Target, a Fis family transcriptional regulator from Caballeronia: MPRHDADTVILQCRLALEVMRQGGASRTEAQCIAHAVLLTRLLSEVGHGLLDPDIIREAEEGMLAMLDAGAQTGEWRLSEARLPGLMAIVNEHDRQLREVRLADIIACNERLERFIAATTQAPDSKAA

Starting binder, an antibody Fv: VH: EVQLVQSGAEVKKPGSSVKVSCKASGGTFRIYAISWVRQAPGQGLEWMGVILPVLGLTNYAQKFQGRVTITADESTSTAYMELSSLRSEDTAVYYCARQSLKGDAFEYWGQGTLVTVSS VL: NFMLTQPHSVSESPGKTVTISCTRSSGSIGSAPVQWYQQRPGSAPTTVIYEYNKRPSGVPDRFSGSIDSSSNSASLTISGLKTEDEADYYCQSFDDTYNSQVFGGGTKLTVL

Folding the sequences together gives this model.
């Protein structure tokens, strides 16, 4: 990925994580972190990961806890106990965006987007 | 490693409902989509819908809108499919299947549940 | 939804090669990856090809997949046919207009 584009994506991820730590995050920050965690896992599963699978699993648990809190309370927050795992994922994501070929990142992101779309009701299924 | 174990065969009368379970073992239940696919005797595979448990999101094939309800119980790692207003043409084997993040394939399938609708 | 059309049946002798087609009725075959499943009698389907031409671990390399944009189709090719390949075969792809999964009608492979 071009350096400027990677810098932009990673800055957004790190800022989202900080807002979630402080409180006052919106669904937008939560979605940013969830996307980074899932894309990092997907790139790792196809051979581009350096993190221990246990660390990835801990980050996913932190992501799930964050999503549960937001869904139950409307407050998209992250406990201090979850922060190290999510920071490790953001650091790995940073490395992947800079070191992995752009074509491979795009392919994995397209798979993730289809996965999300498959679980989302189409807005107008009658329009055919 | 990952296994999907479904509830047993059912015999139902027209107009009633059926609820089939799909218990997942191995792996993380919440972040994988569980689809339901049915197969009438001698016929092909037909996708009915999907649930993503982590977000509580469901998506149903247009054919089954209004008759199908897919739910999940994360505490037991179990997905459920309920089909209402049963007709004889709903006689089929019902499969649950887990879609992989790695690819678009249904990577793991349950053993299937025969639902027979007869008067 | 678009349709995926497969021949109803195909047959061939052991050791020979068979190709099963999967033709998409509208939109490009290349717009979403195509999977292939094998289903033996009394069993759940299993994946033999994903993402057009990739094999899961444990699937023999005599199974291969391809696409042809000019005929708007995907194909499953099985070389060196064995009697255990006798099964039903389904293609499947995603419809991003309706966010739905589409299966082909299925092909019964007979190994004579």
């Amino acid at each position: 990925m071009p350096r400027h584009d990677a810098d932009t994506v990673i800055l957004q991820c790190r800022l989202a994580l900080e807002v979630m730590r402080q409180g006052g995050a919106s669904r937008t920050e939560a979605q940013c972190i969830a996307h980074a965690v899932l894309l990092t896992r997907l790139l790792s599963e196809v051979g581009h990961g350096l993190l221990d699978p246990d660390i990835i699993r801990e980050a996913e648990e932190g992501m799930l806890a964050m999503l549960d809190a937001g869904a139950q309370t409307g407050e998209w927050r992250l406990s201090e106990a979850r922060l190290p795992g999510l920071m490790a994922i953001v650091n790995e994501h940073d490395r992947q965006l800079r070191e992995v070929r752009l074509a491979d990142i795009i392919a994995c992101n397209e798979r993730l987007e289809r996965f999300i779309a498959a679980t989302t009701q189409a807005p107008d299924s009658k329009a055919a | 490693e990952v296994q999907l174990v479904q509830s047993g065969a059912e015999v139902k009368k027209p107009g009633s409902s059926v609820k089939v379970s799909c218990k997942a073992s191995g792996g993380t239940f919440r972040i994988y989509a569980i689809s339901w696919v049915r197969q009438a005797p001698g016929q092909g595979l037909e996708w009915m819908g999907v649930i993503l448990p982590v977000l509580g999101l469901t998506n149903y094939a247009q054919k089954f809108q209004g008759r199908v309800t897919i739910t999940a119980d994360e505490s037991t790692s179990t997905a459920y499919m309920e089909l209402s207003s049963l007709r004889s043409e709903d006689t089929a084997v019902y499969y649950c299947a887990r879609q992989s993040l790695k690819g678009d394939a249904f990577e793991y399938w349950g053993q299937g549940t025969l639902v027979t609708v007869s008067s | 939804n678009f349709m995926l059309t497969q021949p109803h049946s195909v047959s061939e002798s052991p050791g020979k090669t068979v190709t099963i087609s999967c033709t998409r009725s509208s939109g490009s075959i290349g717009s979403a990856p195509v999977q292939w499943y094998q289903q033996r009698p009394g069993s759940a389907p299993t994946t033999v090809i994903y993402e057009y031409n990739k094999r899961p671990s444990g699937v023999p390399d005599r199974f291969s997949g391809s696409i042809d944009s000019s005929s708007n189709s995907a194909s499953l090719t099985i070389s060196g046919l064995k009697t255990e390949d006798e099964a039903d075969y389904y293609c499947q792809s995603f419809d991003d207009t309706y966010n739905s999964q589409v299966f082909g009608g299925g092909t019964k492979l007979t190994v004579l």

Binder residues carry H: or L: for the heavy or light chain, and target residues have no prefix. Numbering is sequential along each chain. Every structure here is a computed model, and each change's effect on binding is likewise predicted, not measured.

The site includes a helical patch around L64, L67 and D68, and a helical stretch in which R111 and R114 lie beside F115, A117, A118 and T119. A loop from T120 to A122 follows. The heavy chain covers the hydrophobic L64, L67 and F115, while both chains meet R114 and the loop.

## Round 1: L:N99M

L:N99M, in CDR-L3, is computed to be strongly unfavorable. The asparagine hydrogen-bonds to the backbone of A117 and T120 and rests against A117 and A122. With methionine, the complex cannot be modelled reliably, plausibly because this side chain cannot donate hydrogen bonds.

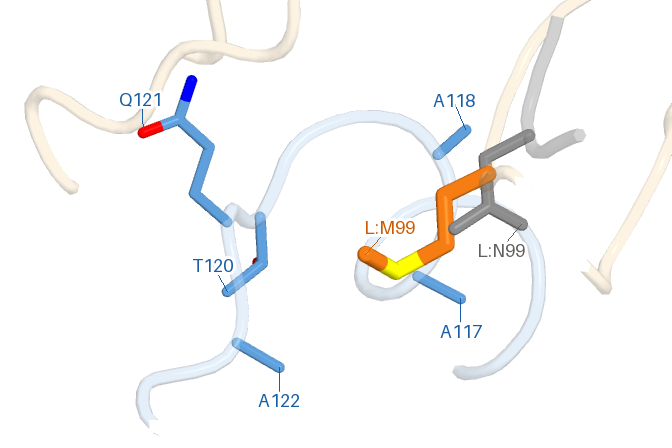
L:N99M near A117, T120 and A122, with the old side chain gray, the new one orange and target residues blue. The close-ups each come from a single predicted structure, whose polar contacts are dashed; the text counts only contacts that most of the models share.

## Round 2: H:T58Y/L:F94D

The pair H:T58Y/L:F94D is computed to be highly unfavorable. H:T58 in CDR-H2 only grazes T119 and Q121, whereas L:F94 in CDR-L3 packs against R114, A117 and A118. No dependable pose emerges. Replacing an aromatic ring with a charge beside these alanines is a likely cost, but neither change is tested alone.

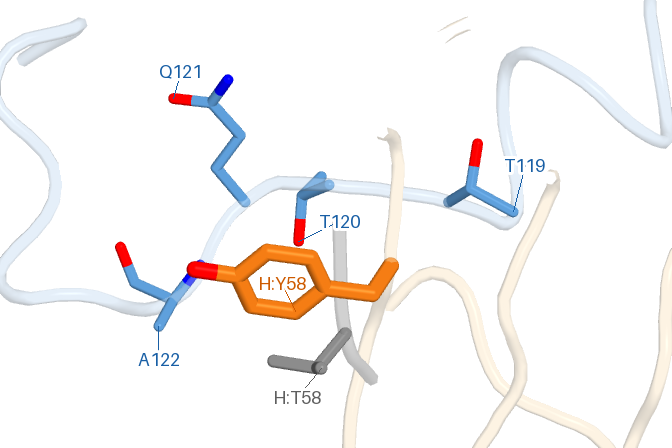
H:T58Y beside T119, T120, Q121 and A122.

## Round 3: H:D104L

In CDR-H3, H:D104L is computed to be favorable and gives a new running best. Aspartate packs against R114 and forms a salt bridge with it. Leucine keeps only the packing, and L:F94 loses its own contact with R114. Arginine has a hydrocarbon stem as well as a charged tip, so nonpolar cover may suit this spot better than a carboxylate that must shed water.

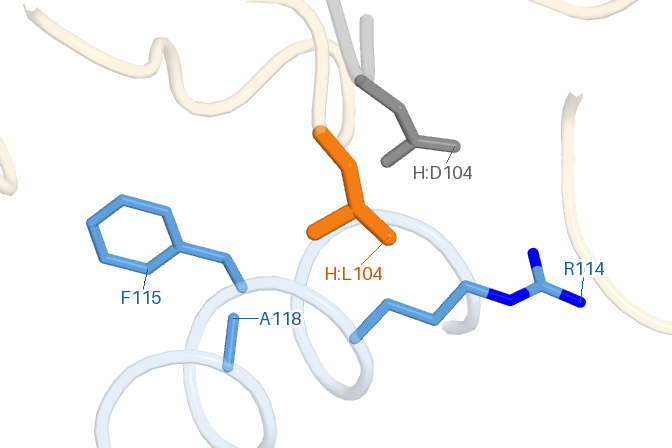
H:D104L with R114, F115 and A118.

## Round 4: H:V50W

H:V50W is computed to be very unfavorable. This CDR-H2 valine sits against T119, and the tryptophan variant has no trustworthy placement on the target. The much larger indole probably lacks room.

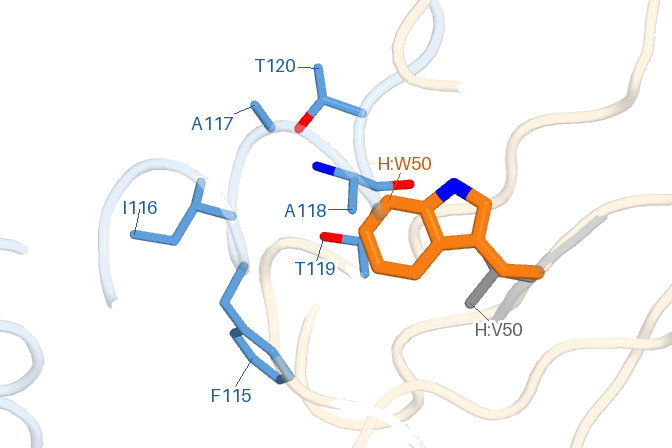
H:V50W laid onto the earlier design's pose, with target residues F115 to T120.

## Round 5: H:N59H

Also in CDR-H2, H:N59H is computed to be strongly unfavorable. Asparagine hydrogen-bonds to Q121 and the A118 backbone while lying along T119, T120 and Q121. Histidine leaves the binding mode uncertain. It can form hydrogen bonds too, but its ring presumably cannot reproduce the amide's geometry.

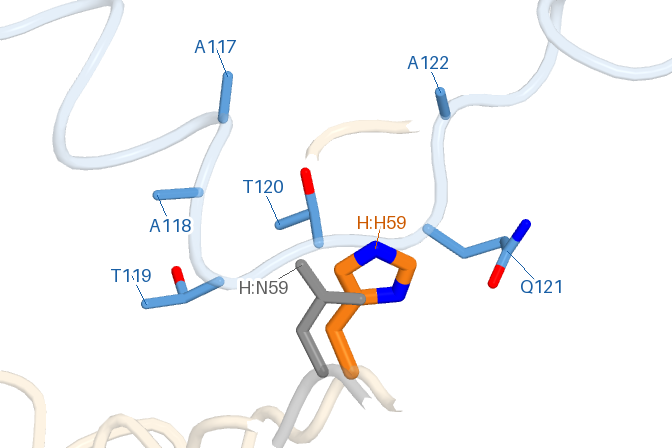
H:N59H among target residues A117 to A122.

## Round 6: L:N99D

L:N99D is computed to be unfavorable by a wide margin. No reliable complex remains in which to trace the asparagine's bonds to A117 and T120. Aspartate has nearly the same shape, but is charged and lacks a side-chain donor, which suggests that chemistry matters more than size here.

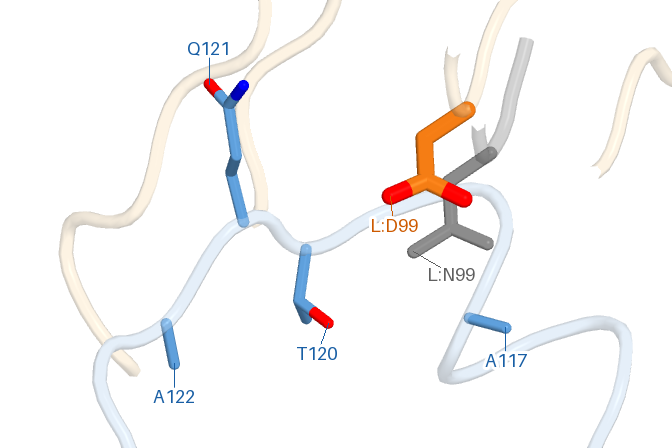
L:N99D next to A117, T120, Q121 and A122.

## Round 7: H:T28Q

The CDR-H1 change H:T28Q is computed to be neutral and is not kept. Threonine brushes L64; glutamine also reaches R57, E60 and E61, but just as lightly. Elsewhere, the L:S31 backbone gains a hydrogen bond to R114. These additions apparently amount to little.

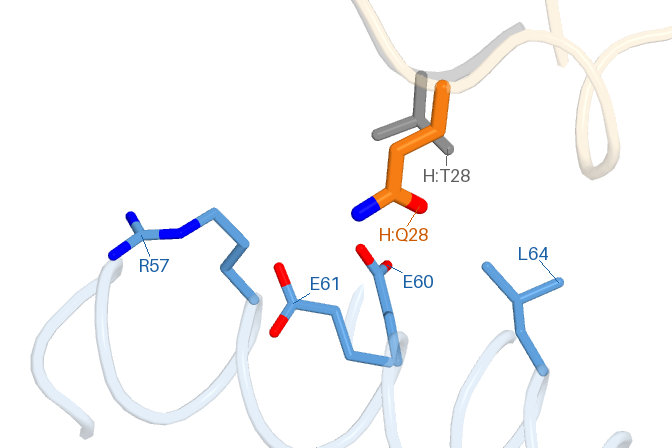
H:T28Q with R57, E60, E61 and L64.

## Round 8: L:N99R

With L:N99R the computed effect is roughly neutral, so the running best keeps asparagine. Arginine bonds to the backbone of T120 and Q121 instead of A117 and T120, and packs against T120 and A122. L:F94 loses A117, but H:L104 gains F115, and R114 gains a salt bridge with L:D96 and a hydrogen bond with the L:S31 backbone. Unlike methionine and aspartate, arginine is a donor, which may explain why it is tolerated.

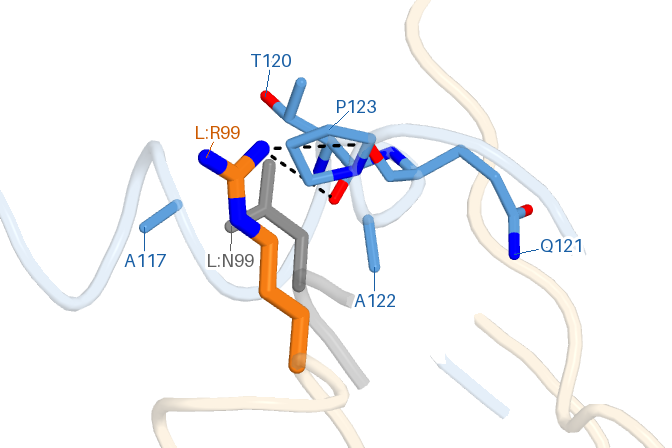
L:N99R beside A117 and target residues T120 to P123.

## Round 9: H:A33L/L:A32S

Together, H:A33L/L:A32S are computed to be favorable, and both join H:D104L in the running best. In CDR-H1, leucine meets F115 as alanine did, but offers more nonpolar surface. In CDR-L1, serine skims R114, where alanine had no lasting contact.

Around them, H:L104 picks up F115, L:F94 regains R114 and the L:S31 backbone bonds to R114, while H:V50 and H:L52 release T119 and H:N59 releases T120. A closer fit around R114 and F115 may be the benefit, though neither change can be credited separately.

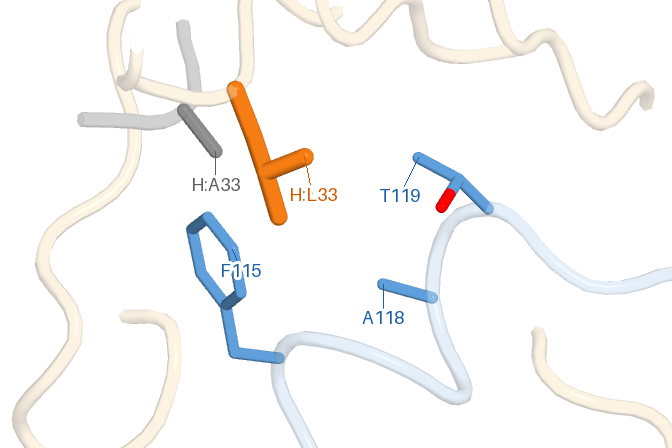
H:A33L with F115, A118 and T119.

## Round 10: H:Q99E

H:Q99E, in CDR-H3, is computed to be unfavorable. Glutamine makes no consistent target contact, whereas glutamate forms a salt bridge with R114. However, the binder shifts and H:L104 loses F115. The new ion pair seems not to repay the disturbed packing, even though H:E74 moves away from the like-charged D68.

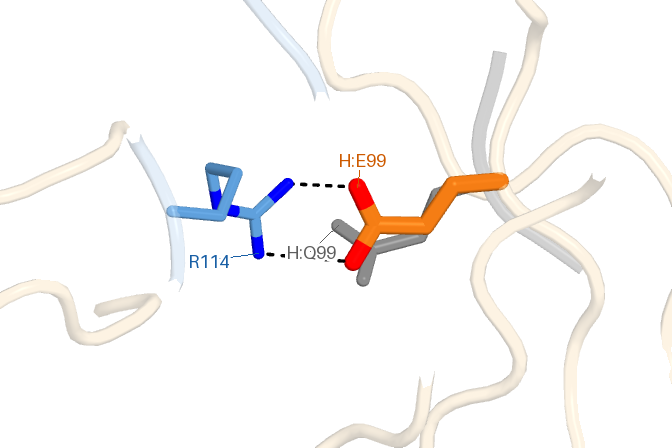
H:Q99E and R114, with the old binder laid onto the new pose.

## Round 11: H:F29S

H:F29S, in CDR-H1, is computed to be strongly favorable and is carried forward. Phenylalanine has no stable contact with the target, but serine hydrogen-bonds to R41. Its neighbor H:R30 trades a salt bridge with D68 for packing and a salt bridge with E61. H:I31 gains F115, and H:E74 no longer sits close to D68. The gain probably reflects this resettling of the loop as well as the new bond.

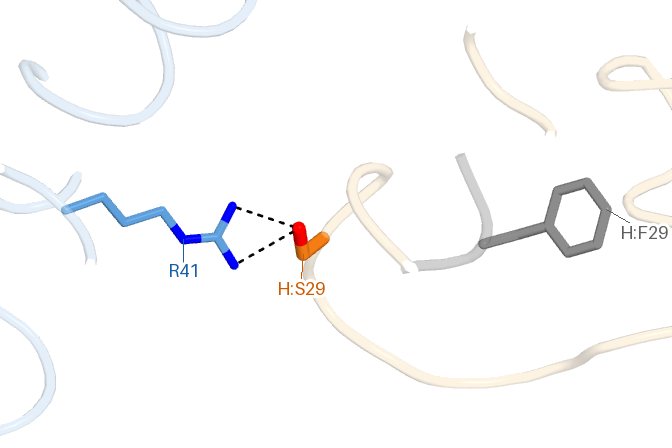
H:F29S and R41, with the old binder superimposed on the new pose.

## Round 12: H:L104E

The effect of H:L104E is computed to be highly unfavorable. Leucine now packs against R114 and A118; glutamate instead pairs with R111, and the pose moves. H:R30 loses E61 and H:I31 loses F115, and fresh packing on E60, F115 and I116 evidently does not compensate. As in round 3, this position appears to prefer a nonpolar side chain to an acid.

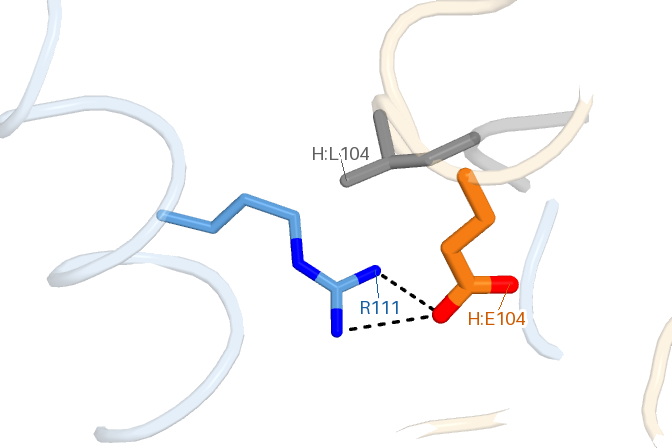
H:L104E and R111, with the old binder placed on the new pose.

## Round 13: H:T58P

H:T58P is computed to be very unfavorable. Threonine makes only glancing contact with T119, yet the variant cannot be placed with confidence, so direct contacts do not explain the result. Proline may distort the backbone leading to H:N59.

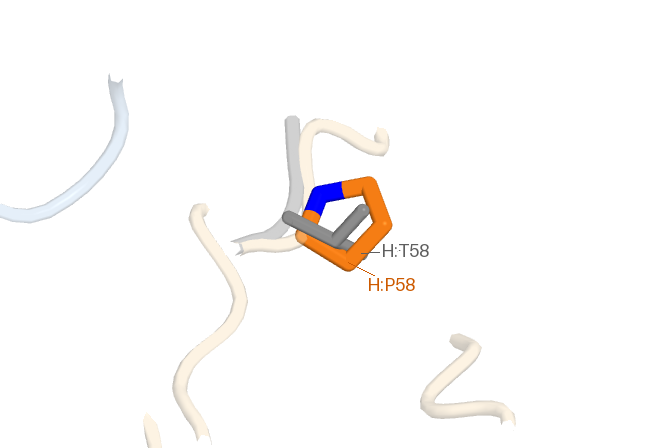
H:T58P laid onto the earlier design's pose, with no target residue close enough to draw.

## Round 14: H:K102S/H:L104E

The CDR-H3 pair H:K102S/H:L104E is computed to be unfavorable. Serine keeps the lysine's backbone hydrogen bond to R111 and adds one to E45. Glutamate gives up the leucine's packing on R114 and A118 and merely brushes V46 and R111. In the shifted pose, H:I31 moves from L64 and F115 to R41 and E60, and H:L33 loses a contact with T119. The setback is smaller than with H:L104E alone, so serine may soften it.

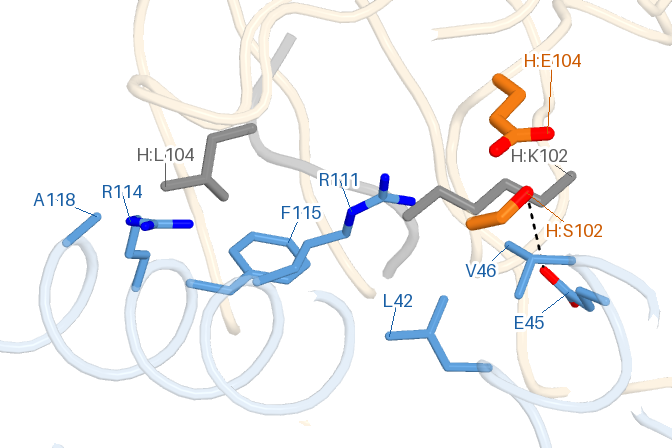
H:K102S/H:L104E with E45, V46, R111, R114 and A118.

## Round 15: H:K102Y

H:K102Y is computed to be strongly unfavorable. The backbone bond to R111 persists, another forms with E45, and tyrosine packs against L42, E45, V46 and R111. But the binder moves: H:R30 loses packing on E61, H:I31 on F115 and H:L33 on T119, although H:V50 and H:L57 reach F115. Accommodating the ring seems to cost more across the interface than it gains locally.

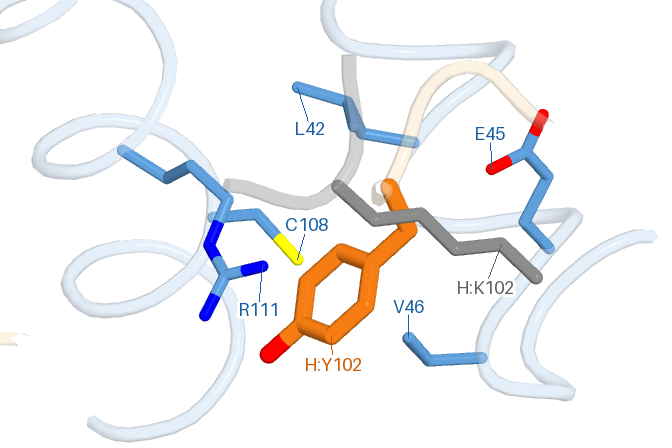
H:K102Y among L42, E45, V46, C108 and R111.

## What the target wants

The overall best design, from round 11, carries H:F29S/H:A33L/H:D104L/L:A32S. It is computed to be far more favorable than the start, and its interface is predicted with confidence.

Final sequence: VH: EVQLVQSGAEVKKPGSSVKVSCKASGGTSRIYLISWVRQAPGQGLEWMGVILPVLGLTNYAQKFQGRVTITADESTSTAYMELSSLRSEDTAVYYCARQSLKGLAFEYWGQGTLVTVSS VL: NFMLTQPHSVSESPGKTVTISCTRSSGSIGSSPVQWYQQRPGSAPTTVIYEYNKRPSGVPDRFSGSIDSSSNSASLTISGLKTEDEADYYCQSFDDTYNSQVFGGGTKLTVL

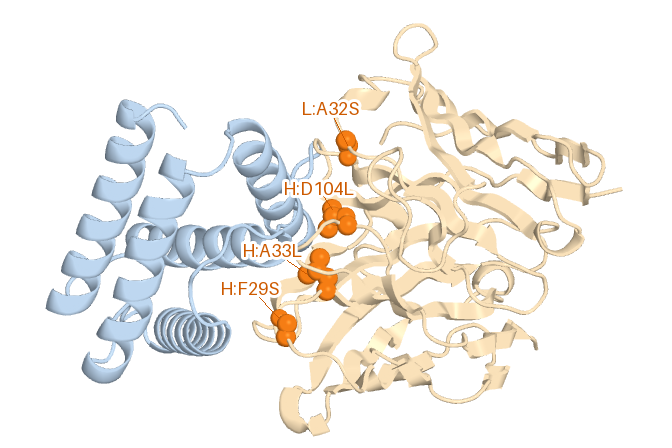
The final complex, with the target pale blue, the binder pale orange and side chains that differ from the start as orange spheres.

The predictions favor nonpolar cover over the target's helices. H:I31, H:L33, H:L52 and H:L101 surround F115, with H:L101 also reaching L38, R41 and L42. H:V54 and H:L55 cover the L64 patch, while H:L104 and L:F94 lie against R114 and A118.

Around this core they favor well-placed polar groups: serine at H:29 for R41, arginine at H:30 for E61, and, for the stretch from A117 to Q121, asparagine at H:59 and a donor such as asparagine or arginine at L:99. L:E51 and L:D96 supply modelled salt bridges to R111 and R114.

They disfavor acids at H:99, H:104 and L:99, methionine at L:99, histidine at H:59, bulky aromatics at H:50 and H:102, and proline at H:58. Here, added salt bridges or packing are predicted not to pay when they displace existing packing around F115.